# Reading the interface between a minibinder and a phosphohydrolase

How can a small protein hold on to a surface where charged side chains, hydroxyl groups, exposed backbone and nonpolar patches lie side by side? Each polar group it covers gives up water and needs a new partner, while each nonpolar patch calls for a matching shape. This is the problem posed by the target, a phosphohydrolase from Alphaproteobacteria.

Target sequence: MTLEAKPVPIPAVGIVCFNDDGQVLLIRRGNPPRQGEWSMPGGKLEWGEKAVDAALRELAEETGVKAEILGLIDVVDGIFTSRTTGDVTRHYVLIDYVAHYLSGTVAAGDDASEARFVAFDTLETYGLWDETIRIIHAGHRLWRAARN

The binder has 93 residues and meets the target with its helices and a C-terminal loop, here called the tail.

Starting binder sequence: ESLPEKILEMTDQDAERVFDFTLEELERQGFPEDAARAQARFRELKAQGKSNAEIFAEIAQASRDEGPKFPFFRVAADEVAASMSNPNYFIYR

Folding the sequences together gives this model.
């Protein structure tokens, strides 16, 4: 007897990376869905991968940046409903880290079309999800604390 | 392999997810009436007991048959291809 697998929450990571000037690293989506929209670097864990290693891997793949993880910002529930049926169709557990830039020339890679350090005070001009903005601000507080 | 054939290989969960992203992208590209029409057709066919993959494939085939002025086929083709090649397709923020 074959049973259709039930959906399960998918673990994923995000990275709020600051450089010495306090600029934050954003990427622009190079592929569907929402091609051309800005976001923070991240992606899902691979099987057998620690979350912190996934965060550094995704950062390097998407932006060419190597960074030092400074800490965990928060865990975010990404729960989205179908516009067609109203059912929950996507559920992610997003593990978001704050990091400090160490090296690498920023260059878009993998599924990103652009990667750029942006001024912290311009965040609202990028059309970011409100939760992403909240996470970046929380990460900024942790980043500032670690510098002291 | 044709777009309807690719869609029929999807799980019903993925077919629903990719269909919804297709509607969203239609709106972002300036085709909200086409998105509304496809959404209504999905619901109609679902009430007939068809699976999500069957419905999505049928809507894509109908759009192909109607010709290039009906953008659903083109947008769906891009979304389906990305869902198969991008491991992070279903995870965005």
């Amino acid at each position: 007897m074959t049973l259709e697998a039930k959906p399960v929450p998918i673990p994923a990571v995000g990275i709020v990376c600051f450089n010495d000037d306090g600029q934050v690293l954003l990427i622009r989506r190079g592929n569907p869905p929402r091609q051309g929209e800005w976001s923070m670097p991240g992606g899902k864990l691979e099987w057998g991968e620690k979350a912190v290693d996934a965060a550094l891997r995704e950062l390097a793949e998407e932006t060419g940046v190597k960074a030092e993880i400074l800490g965990l910002i928060d865990v975010v529930d990404g729960i989205f409903t179908s516009r067609t049926t109203g059912d929950v169709t996507r559920h992610y557990v997003l593990i978001d880290y704050v990091a400090h830039y160490l090296s690498g020339t920023v260059a878009a890679g993998d599924d990103a079309s652009e990667a750029r350090f942006v001024a912290f005070d311009t965040l609202e001009t990028y059309g970011l999800w409100d939760e992403t903005i909240r996470i970046i601000h929380a990460g900024h507080r942790l980043w500032r604390a670690a510098r002291n | 392999e044709s777009l309807p054939e690719k869609i029929l290989e999807m799980t019903d969960q993925d077919a629903e997810r990719v269909f919804d992203f297709t509607l969203e992208e239609l709106e972002r590209q300036g085709f909200p009436e086409d998105a509304a029409r496809a959404q209504a057709r999905f619901r109609e066919l679902k009430a007939q007991g068809k699976s999500n993959a069957e419905i999505f494939a049928e809507i894509a085939q109908a759009s192909r048959d109607e010709g290039p002025k009906f953008p659903f086929f083109r947008v769906a083709a891009d979304e389906v291809a990305a869902s198969m090649s991008n491991p992070n397709y279903f995870i965005y923020r």

All structures and outcomes described here are computed rather than measured, and real binding may differ. Each step makes one mutation in the current lead, the best design up to that point, and is judged against it.

## Helix 2 and the base of the tail

Is E27→K likely to make the binder stickier toward the target? No, it is predicted to be far less sticky. In the starting design, E27 on binder helix 2 forms a salt bridge with target R83. Lysine reverses the charge, and the variant cannot be placed on the target with confidence. A reasonable inference is that attraction to the arginine has turned into repulsion. The current lead keeps E27.

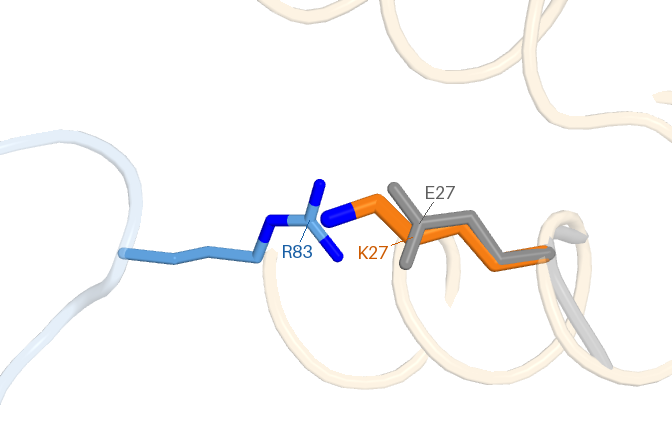
E27→K is laid onto the earlier design's pose beside target R83, with the old side chain gray, the new one orange and the target blue. The close-ups each come from a single predicted structure, whose polar contacts are dashed; only those that persist from model to model count as bonds in the text.

What verdict would you give P87→T for binding the target? Neutral; predicted binding is about flat. Binder P87 lies in the tail and hydrogen bonds to target K44 through its backbone, a bond that threonine preserves. Some contacts shift elsewhere: binder D14 gains a salt bridge with target R90, while binder F21 stops resting against that arginine. The swap is probably tolerated because the local bond does not use the side chain. P87 stays.

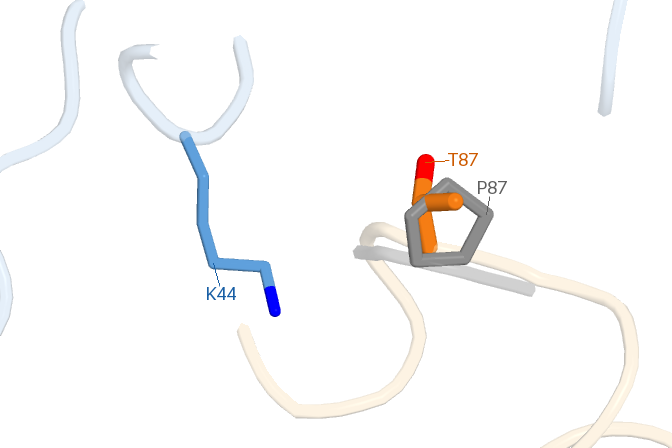
P87→T is shown with target K44.

Which word fits the R28→Y variant's binding, stronger or weaker? Weaker, and by a wide margin in the prediction. R28, on binder helix 2, lies against target R34, hydrogen bonds to the backbone of target Q35 and pairs with the charge of target E37. With tyrosine, no reliable bound arrangement emerges. A rigid, neutral ring cannot form the salt bridge and may fit poorly where a flexible arginine lay. The mutation is dropped.

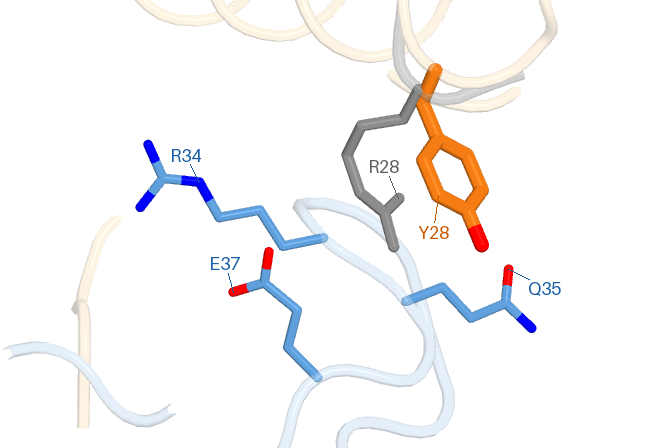
R28→Y is shown with target R34, Q35 and E37.

If D20→P were adopted, would it be worth keeping for binding purposes? No, computed binding declines sharply with it. D20, in the middle of binder helix 2, accepts hydrogen bonds from target S82 and T84 and nestles against S82 and R83 in the same loop. Proline's side chain cannot accept these bonds, and its ring tends to kink a helix. Either effect could explain why the variant has no dependable placement on the target. D20 stays.

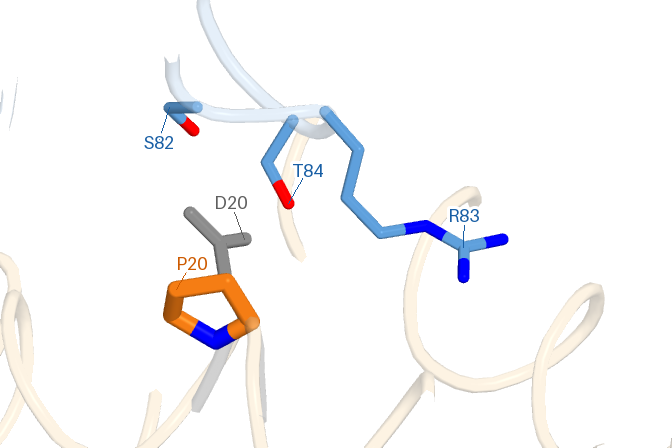
D20→P is laid onto the earlier design's pose beside target S82, R83 and T84.

Does the D20→L variant retain, exceed or fall short of the binding of the current lead? It is predicted to fall far short, again without a trustworthy model of the complex. Leucine is close to aspartate in size and comfortable in a helix, so helix breaking cannot account for both results. The likelier common cause is the missing carboxylate, which partners the hydroxyl-bearing S82 and T84 of the target. The starting design remains the current lead.

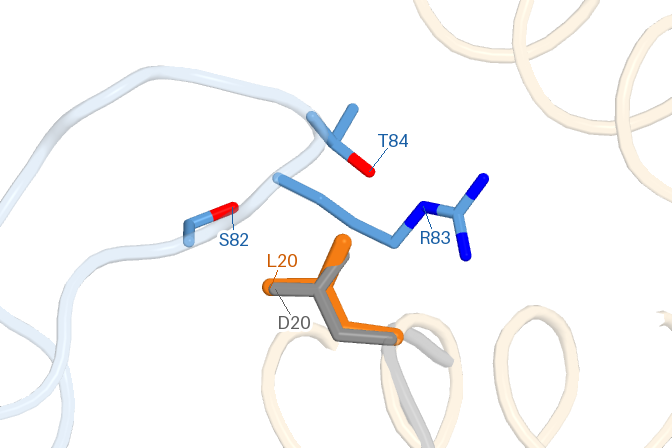
D20→L is overlaid on the earlier design's pose with target S82, R83 and T84.

## The ends of the tail

Does R93→N affect how the binder binds the target? It seems to: modelled binding weakens. R93, the binder's C-terminal residue, lies against target M40 and W129 and forms a salt bridge with target D96. Asparagine only grazes target R29, R34 and W129, and neighbouring binder residues I91 and Y92 lose some packing too. A short, neutral amide apparently lacks the reach and charge that this pocket suits. R93 is kept.

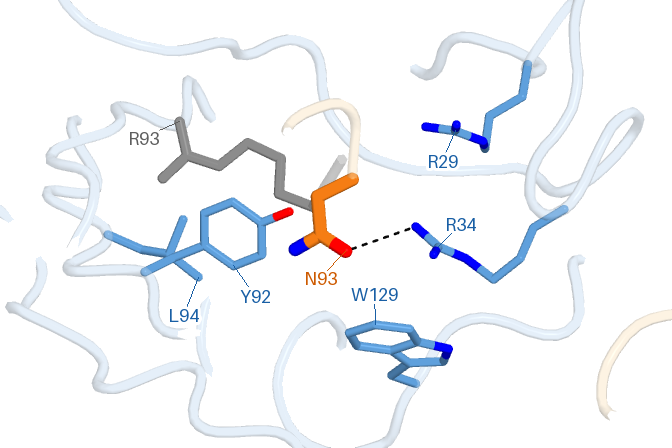
R93→N is shown with the old binder laid onto the new pose, among target R29, R34, Y92, L94 and W129.

Is N86→F likely to make the binder stickier? No, it is expected to be much less sticky. N86, in the binder's tail, hydrogen bonds to target D111. The phenylalanine variant yields no convincing complex, so its contacts cannot be read. Plausibly, a bulky ring with no hydrogen bond donor makes a poor neighbour for the target's carboxylate. The current lead keeps N86.

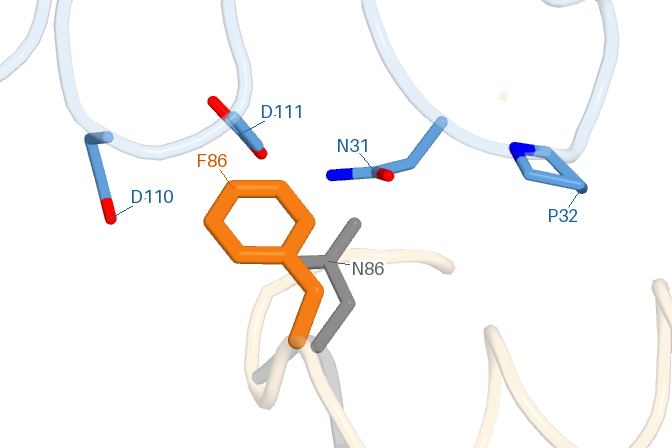
N86→F is laid onto the earlier design's pose near target N31, P32, D110 and D111.

## The middle of helix 2

What verdict would you give R17→I? Favourable; predicted binding goes up. R17, on binder helix 2, rests against target T89 and R90 and hydrogen bonds to the T89 backbone. Isoleucine keeps the packing and gives up the bond, while binder Q13 gains a bond to that backbone. The benefit may come from covering the same surface without bringing a positive charge close to target R90.

Binder R28 loses its target contacts in this model, which suggests that lost contacts alone may not explain the earlier tyrosine result. The I17 variant becomes the current lead.

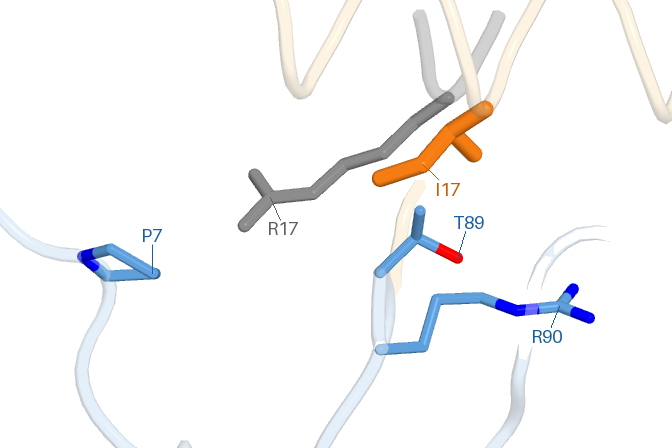
R17→I is shown with target P7, T89 and R90.

With I17 in place, is the D20→A variant's binding stronger or weaker? Much weaker, according to the prediction. In the current lead, binder D20 hydrogen bonds to target S82 and T84 and also to the backbone of target R83. Alanine is small and favours helices, yet it too leaves the binder's position unresolved. Since proline, leucine and alanine all fare badly, the simplest reading is that this target loop needs aspartate's polar bonds. D20 is retained.

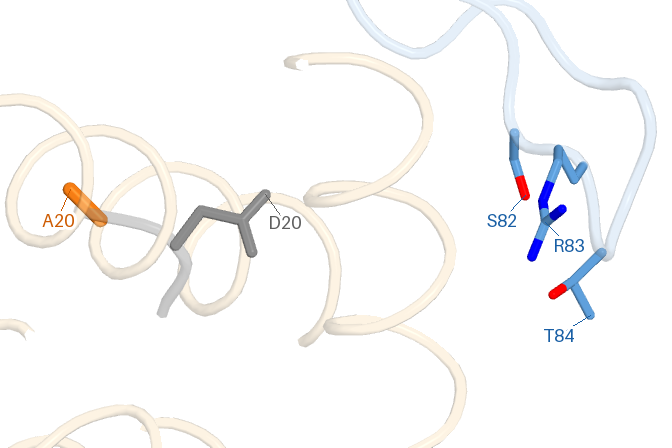
D20→A is shown with target S82, R83 and T84.

## The target's strands and the adjoining loop

If the binder's Y92→P were adopted, would it be worth keeping? Yes, computed binding improves with it. In the tail, binder Y92 hydrogen bonds to target R34 and leans on target R34 and R90. Proline instead settles against a largely nonpolar cluster made of the target's F80, Y92 and L94. Nearby, binder F90 gains a backbone hydrogen bond to target R90 and binder R93 reaches target V13, although binder P87 loses its bond to target K44.

Proline's compact ring probably suits the cluster, and its restricted backbone may help shape a loop, where there is no helix to disrupt. P92 joins I17 in the current lead.

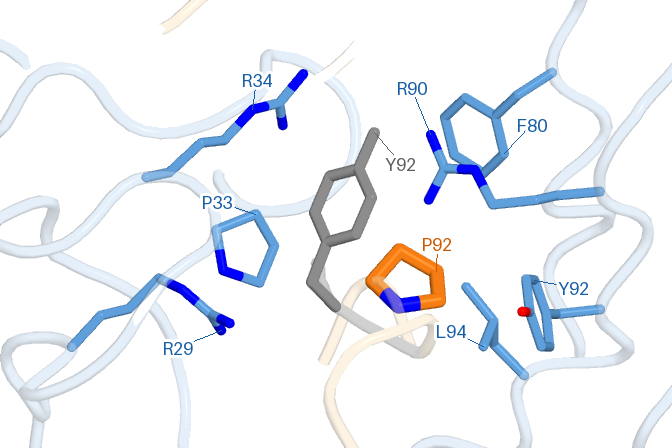
The binder's Y92→P is shown with target residues including R34, F80, R90, Y92 and L94.

Does E16→Y retain, exceed or fall short of the current lead's binding? It falls short in the prediction. E16, on binder helix 2, hydrogen bonds to target S82 and T85 but sits near the like charge of target D87. Tyrosine removes that repulsion, keeps the packing and bonds to T85 and D87. However, the S82 bond disappears, as do the bonds from binder R43 to the backbone of target R83 and from the backbone of binder F90 to target R90. These losses may outweigh the electrostatic relief. E16 stays.

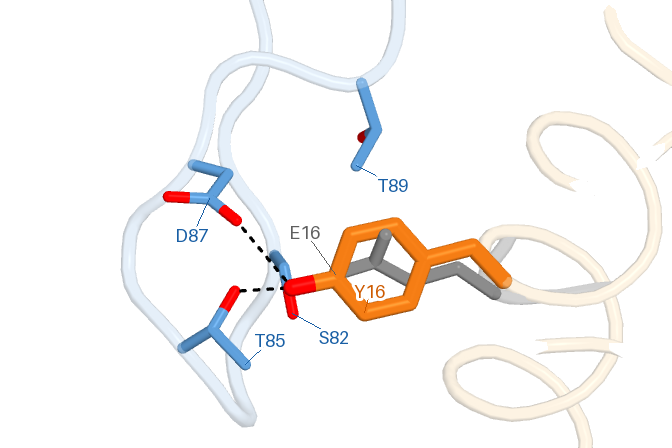
E16→Y is shown with target S82, T85, D87 and T89.

Does Q39→E affect how the binder holds the target? It seems to: predicted binding weakens. Q39, on binder helix 3, hydrogen bonds to both the backbone and the side chain of target R83. Glutamate trades these bonds for a salt bridge with R83 and still touches target T84. Elsewhere, binder E24 loses its salt bridge with target R34.

Unlike glutamine, glutamate cannot donate a hydrogen bond to a backbone carbonyl, and its charge may add little when binder E27 already pairs with the same arginine. The current lead keeps Q39.

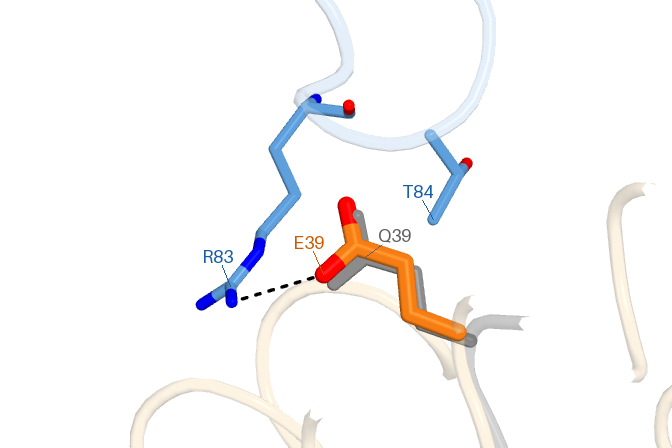
Q39→E is shown with target R83 and T84.

## The backbone and tip of the tail

Is F90→G likely to make the binder stickier toward the target? Yes, it is predicted to be stickier. Binder F90 engages target R90 and Y92 through backbone hydrogen bonds, and glycine keeps them without the ring. Binder P92 now also meets target W129, binder P87 regains its bond to target K44, and binder E79 touches target P33, while a few other contacts lapse. Less bulk or greater backbone freedom may let the tail seat itself better. G90 is carried forward with I17 and P92.

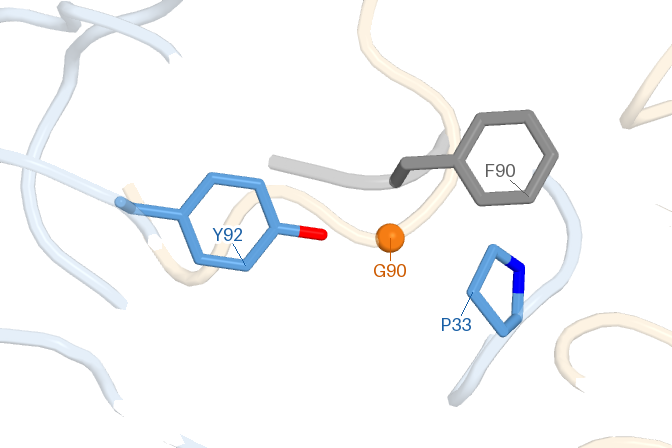
F90→G is shown with target P33 and Y92.

What verdict would you give R93→P? Unfavourable; modelled binding goes down. In the current lead, binder R93 extends along target V13, G14, M40, G42 and L94, forms a salt bridge with target D96 and hydrogen bonds to target T132. Proline touches only target S39. As with asparagine, the likely trouble is a side chain too short to fill the pocket and unable to pair with its acid. R93 stays.

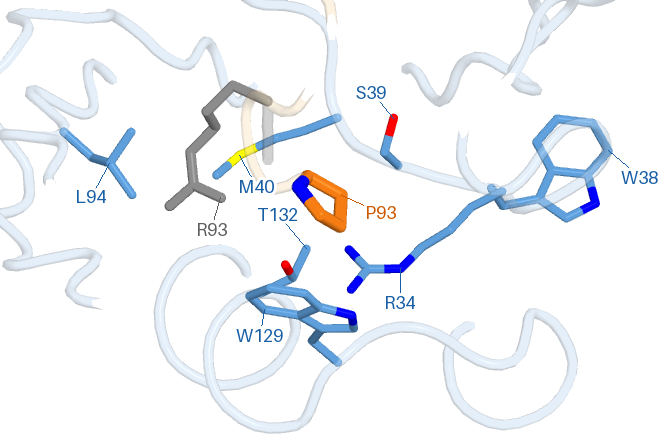
R93→P is shown with target residues including S39, M40, L94, W129 and T132.

Which word suits the G90→M variant's binding, stronger or weaker? Weaker, as computed. Methionine preserves the tail's backbone bonds to target R90 and Y92 and even adds packing against R90, while binder E16 again comes near the like charge of target D87. These contacts do not clearly explain the decline. Glycine outranks both phenylalanine and methionine here, which hints that small size or flexibility matters more than added contact. G90 is kept.

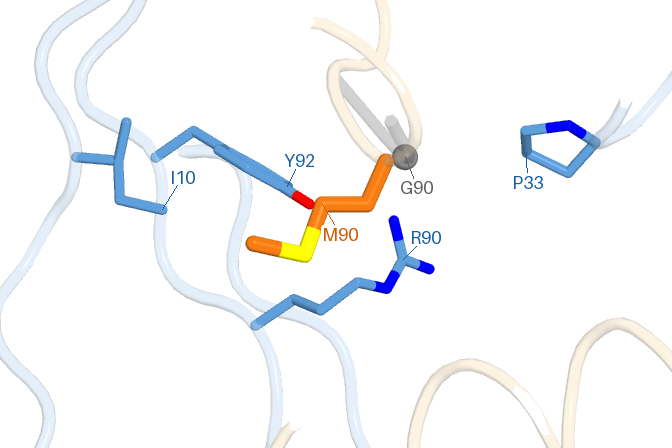
G90→M is shown with target I10, P33, R90 and Y92.

## The whole interface

The best design overall carries R17→I, F90→G and Y92→P. It is predicted to bind far better than the starting design, and its interface is modelled with confidence.

Final binder sequence: ESLPEKILEMTDQDAEIVFDFTLEELERQGFPEDAARAQARFRELKAQGKSNAEIFAEIAQASRDEGPKFPFFRVAADEVAASMSNPNYGIPR

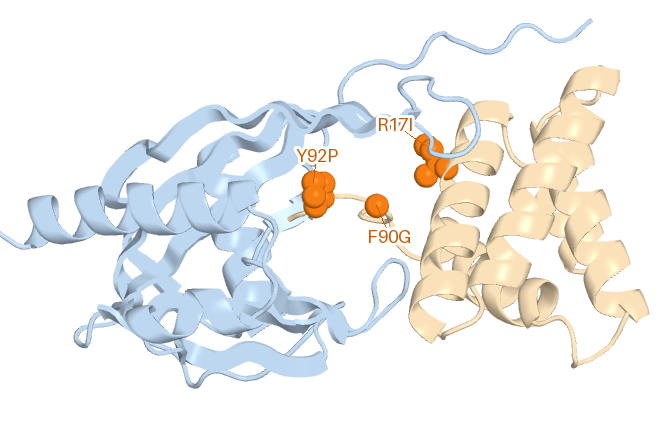
The final complex is shown with the target pale blue, the binder pale orange and the side chains that differ from the start as orange spheres.

On the helices, the predictions favour specific polar partners for the target loop from S82 to T85: aspartate at binder position 20, glutamate at 16 and 27, and glutamine at 39. They also prefer arginine to tyrosine at 28, near target E37, and nonpolar isoleucine to arginine at 17, beside target R90.

In the tail, they favour asparagine at 86 for target D111, glycine at 90 where the backbone does the bonding, proline at 92 against the nonpolar cluster, and a long, positive arginine at 93 that reaches target D96. Position 87 accepts either proline or threonine.

The changes to avoid, by these predictions, are above all a nonpolar residue at 20, a positive charge at 27 and an aromatic ring at 28 or 86. Smaller but clear penalties are expected for tyrosine at 16, an acid at 39, bulk at 90 and a short, neutral side chain at 93.